# Mutating a nanobody against a Streptomyces polyketide cyclase

The starting design is a nanobody (VHH) of 115 residues, and it has no well-defined seat on its target, a polyketide cyclase from Streptomyces. All structures and binding outcomes here are computational predictions, and none comes from an assay.

Target sequence: MIPVNDKPLSKRTPEEVYASHGAALMAEDLDALAANFAEDAVIITPAGVRHGKDGARQNFTQLFSDLPQAEWDMKTTLFGGEILFLEWSATSAENNATHGVDTFVIRDGLIQAQTVRYALTPKSR

Starting nanobody: QLQLVESGGGLVQAGGSMRLSCAASRNIELFWVGWHRQAPGKQRELVAKIYDDKTTYADSVKGRFTISRDNTKNTVYLQMNSLKVEDTAVYYCAATDVSSLRTYWGQGTQVTVSS

This is the structural model for those sequences.
């Protein structure tokens, strides 16, 4: 569960939104993850474009299928105004992920856009 | 910076019990904290983790191992019951900061389960 303080969601800084995202990611809590996305958010992966909270749920459902209970290694985390750039890798029981790259646009206390790309390598190797 | 110091490992007979402790150098309330293990020739695997009231266990330890935490002591525990030879490994305490997803690791403590 992500702690919800007295602060309204719209007043969160990009850093606060990212912290909420990280806690939800570790919990694999789809509802908590979706709550951080704007209703009209745009989410882009190599597989296509998805929208809003339902789009987020779809993408994170796939992520947790690929990388269940992942151990995250955030190699780069850079905030530039409303933009967050991430480089990461992950290990899990099913697959490892390499060359993870995300860009988030975070405005008004919500994720307005996300791009994400990573490469999967099966663990059995 | 966060430092983690494990204690409680050692030699135990199969079927026995052991409790591992992990002392953190500061408050860990906003961390996912847990235990991983690495047996010889194998990759490190998650054993258990806890954040707030949420816990996760590896299937191989469910029902035998219990993770808990005491935020007033900045300490995480792993109670290991019904130990098997297959539980022999180096056990590492880990803490992941939810605000950065940075993970801090302890030095590891050896657990050896003899038949």
């Amino acid at each position: 569960m992500i702690p919800v303080n007295d602060k309204p969601l719209s007043k969160r800084t990009p850093e606060e939104v990212y912290a909420s995202h990280g806690a939800a990611l570790m919990a694999e809590d789809l509802d908590a993850l979706a709550a951080n996305f704007a209703e009209d958010a745009v989410i882009i992966t190599p597989a296509g474009v998805r929208h809003g909270k339902d789009g987020a749920r779809q993408n994170f459902t796939q992520l947790f299928s690929d990388l269940p209970q992942a151990e995250w290694d955030m190699k780069t985390t850079l905030f530039g105004g409303e933009i967050l750039f991430l480089e990461w890798s992950a290990t899990s029981a099913e697959n490892n992920a390499t060359h993870g790259v995300d860009t988030f646009v975070i405005r008004d206390g919500l994720i307005q856009a996300q791009t994400v790309r990573y490469a999967l390598t099966p663990k059995s190797r | 910076q966060l430092q983690l110091v494990e204690s409680g490992g050692g030699l135990v007979q199969a079927g026995g019990s052991m409790r591992l402790s992990c002392a953190a150098s500061r408050n860990i309330e906003l961390f996912w904290v847990g235990w991983h293990r690495q047996a010889p020739g194998k990759q490190r695997e998650l054993v258990a983790k806890i954040y707030d009231d949420k816990t996760t266990y590896a299937d191989s330890v469910k029902g035998r191992f219990t993770i808990s935490r005491d935020n007033t002591k900045n300490t995480v525990y792993l109670q290991m019951n019904s130990l098997k030879v297959e539980d022999t490994a180096v056990y590492y305490c880990a803490a992941t900061d939810v605000s950065s997803l940075r993970t801090y690791w302890g030095q590891g403590t050896q657990v050896t389960v003899s038949s």

Residues are numbered sequentially along each chain, without an antibody numbering scheme. Each step makes one mutation in the reference, the best design up to that point, and is judged against it.

## Step 1: K54Q

K54Q, in the nanobody's CDR2, is expected to reduce affinity. Glutamine removes the positive charge while keeping a flexible, polar side chain. Neither version can be placed reliably on the target, so there are no contacts to interpret, and the starting design remains the reference.

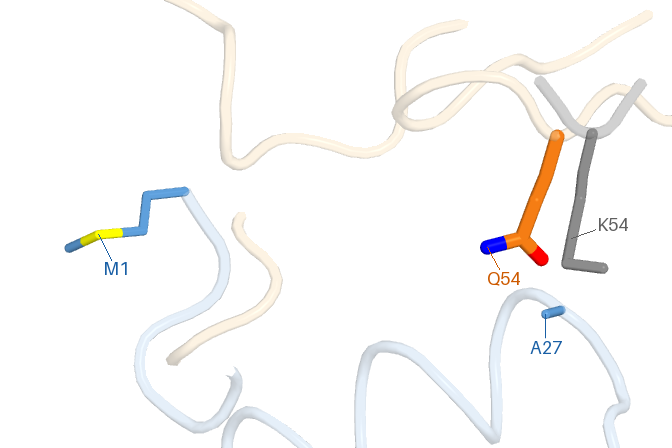
K54Q with target residues M1 and A27, showing the old side chain in gray, the new one in orange and the target's residues in blue. Each close-up shows one of several predicted models, with close polar atoms joined by dashes; the discussion ignores those that don't recur across predictions.

## Step 2: V98W

With V98W in CDR3, computed binding goes down. The indole offers much more nonpolar surface than valine, but the nanobody's position stays uncertain. Extra surface at this spot does not seem enough to establish an interface, and valine stays.

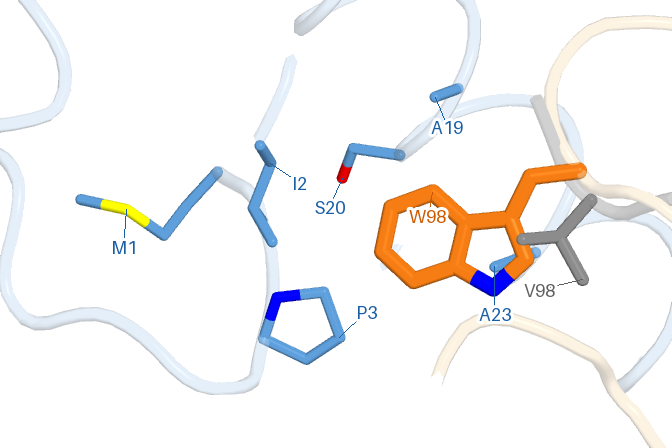
V98W with target residues M1, I2, P3, A19, S20 and A23.

## Step 3: V98Y

V98Y, at the same CDR3 position, gives a predicted loss. Tyrosine is smaller than tryptophan and carries a hydroxyl, yet the complex is just as unresolved. Both aromatics fare worse than the compact valine, with no dependable structure to say why.

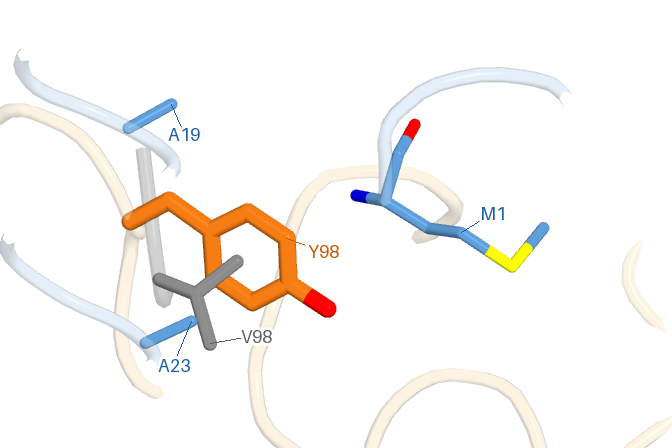
V98Y with target residues M1, A19 and A23.

## Step 4: L101P

The CDR3 mutation L101P lowers computed binding. Proline restricts the backbone and removes both the amide hydrogen and leucine's hydrophobic reach. Any of these could matter, but without a settled placement before or after, we cannot separate them. Leucine is kept.

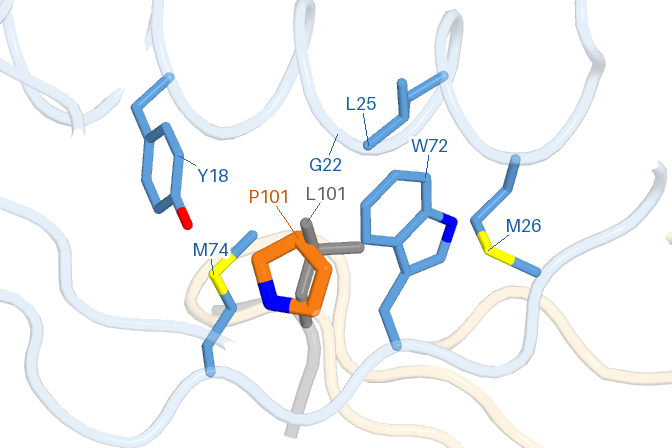
L101P with target residues Y18, G22, L25, M26, W72 and M74.

## Step 5: K54Y

K54Y in CDR2 is expected to enhance affinity. The nanobody now takes up a defined position, with Y54 lying against the target's A27 and D29 and forming a hydrogen bond to D29.

Lysine and glutamine can also donate hydrogen bonds, so the advantage probably lies in tyrosine's combination of a rigid, flat face and a polar tip. That suits a spot where an alanine methyl sits near a carboxylate. The K54Y design becomes the reference.

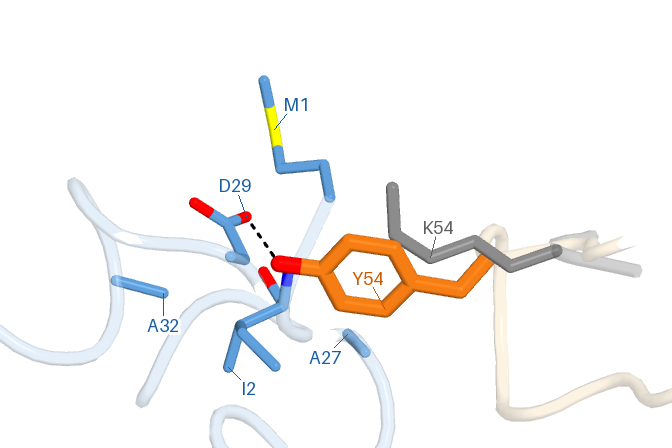
K54Y with target residues M1, I2, A27, D29 and A32.

## Step 6: W32Y

W32Y, in CDR1, brings a large predicted loss. In the reference, W32 hydrogen bonds to the backbone of the target's A23 and rests against M26 and A27 on the same helix. With tyrosine, the placement becomes unreliable again. A phenol presumably cannot cover that nonpolar patch while putting its donor where the indole NH sits. Tryptophan stays.

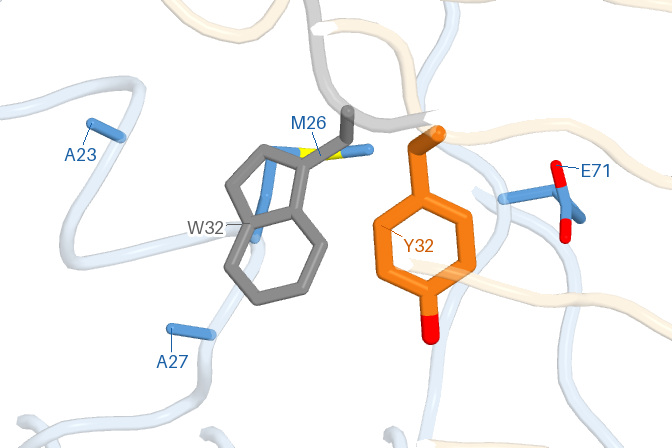
W32Y with target residues A23, M26, A27 and E71.

## Step 7: T56V

Computed binding goes up with T56V in CDR2. The mutation swaps a hydroxyl for a methyl at nearly constant shape, and both residues only graze the target's Q69. The visible gain is elsewhere, as the nanobody's L101 now meets the target's M26. This suggests a small adjustment in how the nanobody sits, though the local contacts do not explain it. The reference now carries K54Y/T56V.

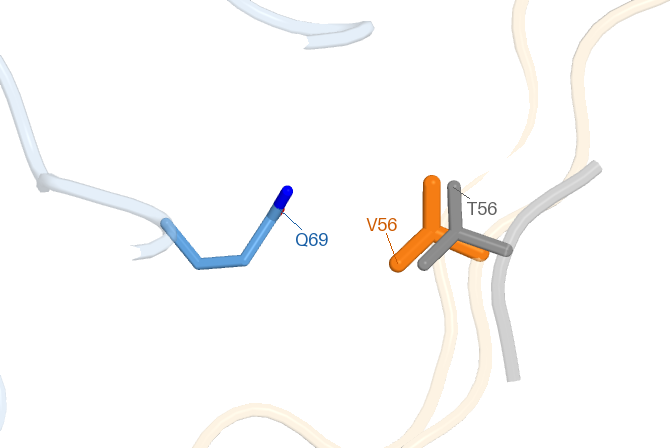
T56V with target residue Q69.

## Step 8: W32F

W32F in CDR1 is expected to reduce affinity. Phenylalanine preserves the packing against the target's M26 and A27 but has no donor for the backbone of A23, and that missing hydrogen bond is a likely cost. The loss is milder than with tyrosine, perhaps because a misplaced hydroxyl is harder to accommodate than none, although the two were tried in different references. W32 is retained.

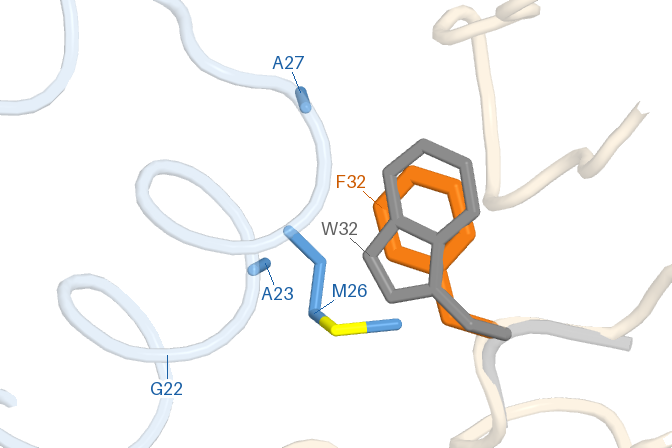
W32F with target residues G22, A23, M26 and A27.

## Step 9: S100F

S100F in CDR3 produces a predicted loss. Serine sits at the fringe of the target's Y18 and M74, whereas phenylalanine leans on T77. The ring thus finds a different partner without improving the design, possibly because its bulk fits the loop's original position poorly. The reference is unchanged.

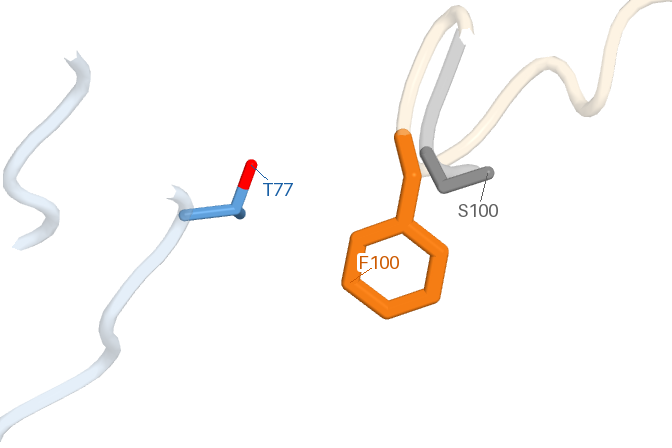
S100F with target residue T77.

## Step 10: W32L

Computed binding falls sharply with W32L in CDR1. Leucine is hydrophobic, but it has neither the broad face that tryptophan lays over the target's M26 and A27 nor a donor for A23, and the complex loses its definition. Taken together, the replacements suggest that the indole's size, shape and NH work as a unit. W32 stays.

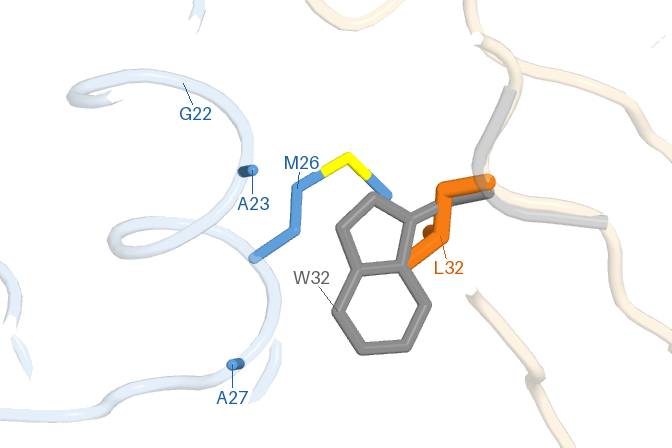
W32L, with the variant laid onto the earlier design's pose, beside target residues G22, A23, M26 and A27.

## Step 11: S99R

For S99R in CDR3, the prediction is a loss of affinity. Serine only brushes the target's Y18 and A19. Arginine presses against both and adds a backbone-mediated hydrogen bond with Y18, while the neighbouring nanobody residue V98 gains contact with A19.

Elsewhere, however, the nanobody's R44 loses its salt bridge to the target's E71, and its K49 loses a hydrogen bond to the target's Q69. Closer contact at one edge seems to come at the expense of more valuable polar interactions at another. Serine is kept.

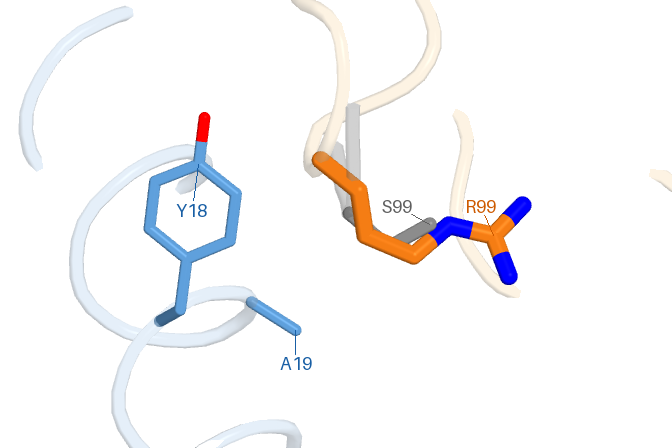
S99R with target residues Y18 and A19.

## Step 12: T96S

T96S in CDR3 is expected to reduce affinity greatly. Threonine sits against the target's M26, and with serine the nanobody can no longer be placed with confidence. The two differ by just a methyl group, which may supply packing against the methionine, steady the loop through beta branching, or both. T96 remains.

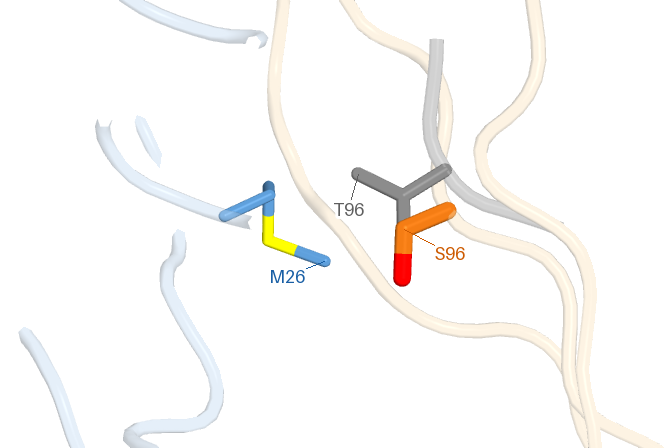
T96S with target residue M26.

## Step 13: S99V

S99V in CDR3 gives a large predicted loss. Serine's contact with the target's Y18 and A19 is marginal, yet valine leaves the whole binding mode uncertain, so direct contacts hardly account for the result. Since arginine also loses, the loop may need a small polar residue here to hold its shape. S99 stays.

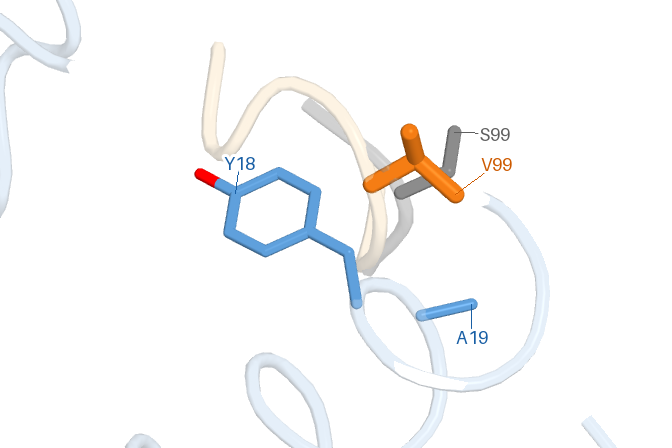
S99V with target residues Y18 and A19.

## Step 14: Y51F

Y51F in CDR2 leaves computed binding essentially unchanged. Either ring rests on the target's A23, which suggests that the aromatic face does the work and the hydroxyl adds little. With no clear advantage to the swap, the reference keeps tyrosine.

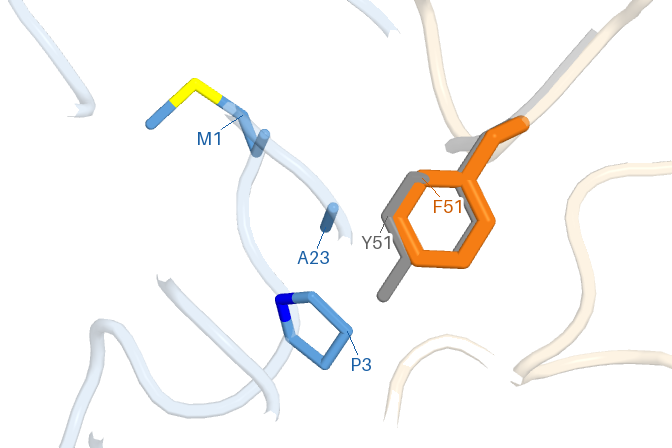
Y51F with target residues M1, P3 and A23.

## Step 15: S100N

S100N in CDR3 yields a predicted gain. Like serine, asparagine makes only glancing contact with the target's Y18 and M74, so the contacts offer no explanation. A modest polar side chain may suit the loop's conformation or its exposure to solvent in a way that phenylalanine does not. The reference becomes K54Y/T56V/S100N.

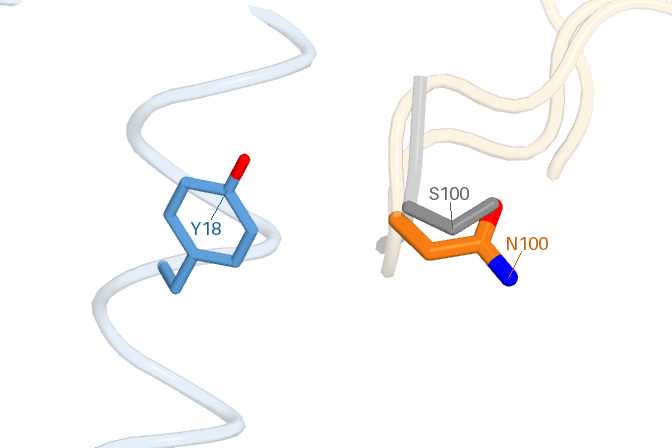
S100N with target residue Y18.

## Step 16: Y54R

With Y54R in CDR2, computed binding drops steeply. Tyrosine's close fit against the target's A27 and D29 disappears, along with its hydrogen bond to D29. Arginine skims A23, A24, A27, D29 and A32 without engaging any firmly.

One might expect a salt bridge to the aspartate, but none appears. As with the original lysine, a flexible positive side chain seems a poor substitute for a well-seated ring. Y54 is kept.

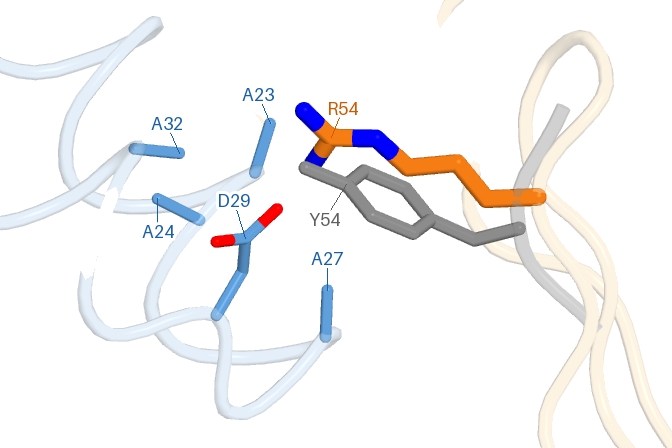
Y54R with target residues A23, A24, A27, D29 and A32.

## Step 17: L101I

L101I in CDR3 is expected to cost a great deal of affinity. Leucine nestles against the target's G22, M26 and M74. Isoleucine keeps G22 and M74 and picks up W72, but lets go of M26.

The side chains are isomers, so this points to shape more than hydrophobicity. The M26 contact is also the one that appeared with the predicted gain from T56V, which supports the idea that it matters. Leucine stays.

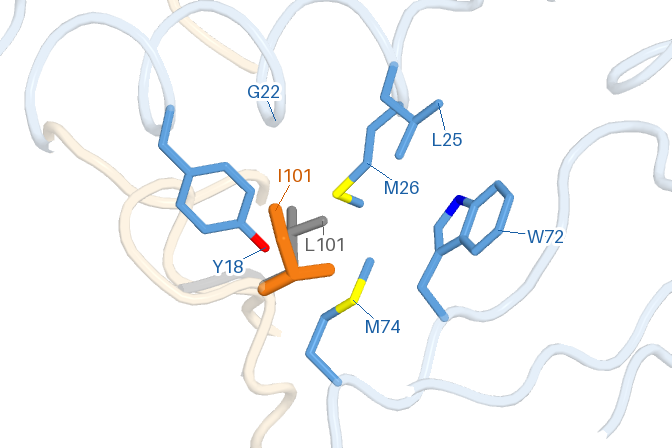
L101I with target residues Y18, G22, L25, M26, W72 and M74.

## Step 18: K49L

K49L in CDR2 causes a large predicted loss. Lysine lies along the target's M26 and hydrogen bonds to both the M26 backbone and Q69. With leucine, no reliable arrangement remains. Leucine could mimic part of lysine's aliphatic stem, but it is shorter and lacks the amino group that probably ties the target's helix and nearby loop to the nanobody. K49 is retained.

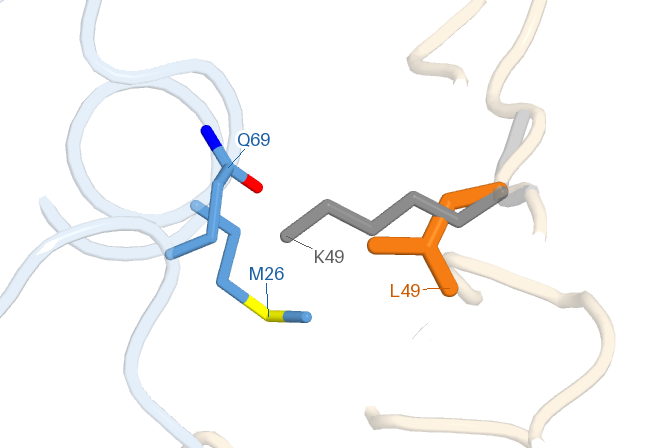
K49L, with the variant laid onto the earlier design's pose, beside target residues M26 and Q69.

## Step 19: V56I

V56I in CDR2 makes no appreciable difference to predicted affinity. Where valine scarcely reaches the target's Q69, isoleucine settles against both Q69 and A27. There is evidently room for the extra carbon, but filling it brings no clear return, and valine stays.

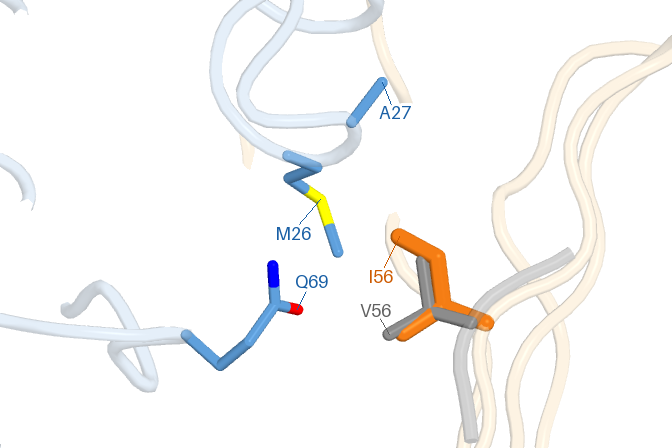
V56I with target residues M26, A27 and Q69.

## The final design: K54Y/T56V/S100N

The best design overall carries K54Y/T56V/S100N and shows a large predicted gain over the start. Its modelled interface is only moderately confident, so individual contacts deserve some caution.

Final nanobody: QLQLVESGGGLVQAGGSMRLSCAASRNIELFWVGWHRQAPGKQRELVAKIYDDYTVYADSVKGRFTISRDNTKNTVYLQMNSLKVEDTAVYYCAATDVSNLRTYWGQGTQVTVSS

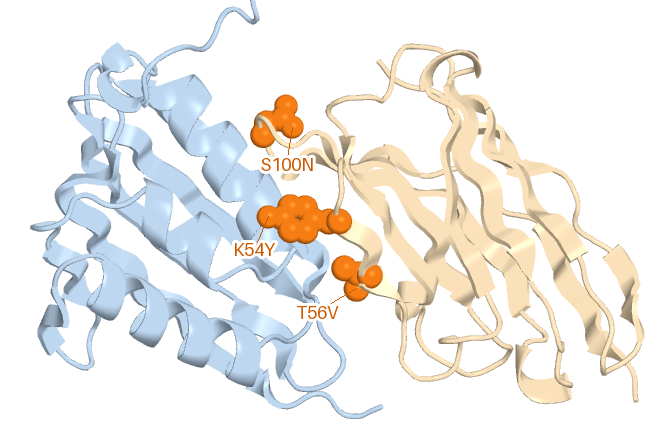
The whole final complex, with the target in pale blue, the nanobody in pale orange and the side chains of K54Y/T56V/S100N as orange spheres.

## What this target wants from a binder

The predictions favor a binder that closes around the target's M26 and covers the small helical residues beside it, G22, A23 and A27. On the nanobody, that means tryptophan at 32 and lysine at 49, each combining nonpolar contact with a hydrogen bond to the target's backbone, together with threonine at 96 and leucine at 101 against the methionine. Tyrosine at 54 extends the interface to the target's D29, while V98 and a ring at 51, either tyrosine or phenylalanine, cover its A23. From the framework, R44 and W105 engage the target's E71.

At the margins, the predictions favor valine or isoleucine at nanobody position 56, serine at 99 and asparagine at 100. They disfavor flexible polar or positive side chains at 54, arginine or valine at 99, and phenylalanine at 100. Aromatics at 98 and proline at 101 also lose, though these were tried only before the nanobody had a defined position.

Above all, the predictions argue against disturbing the residues around the target's M26, where even removing or moving a methyl group carries a large computed cost. New contacts at the rim are no assurance of a predicted gain, especially when existing polar interactions are lost along the way.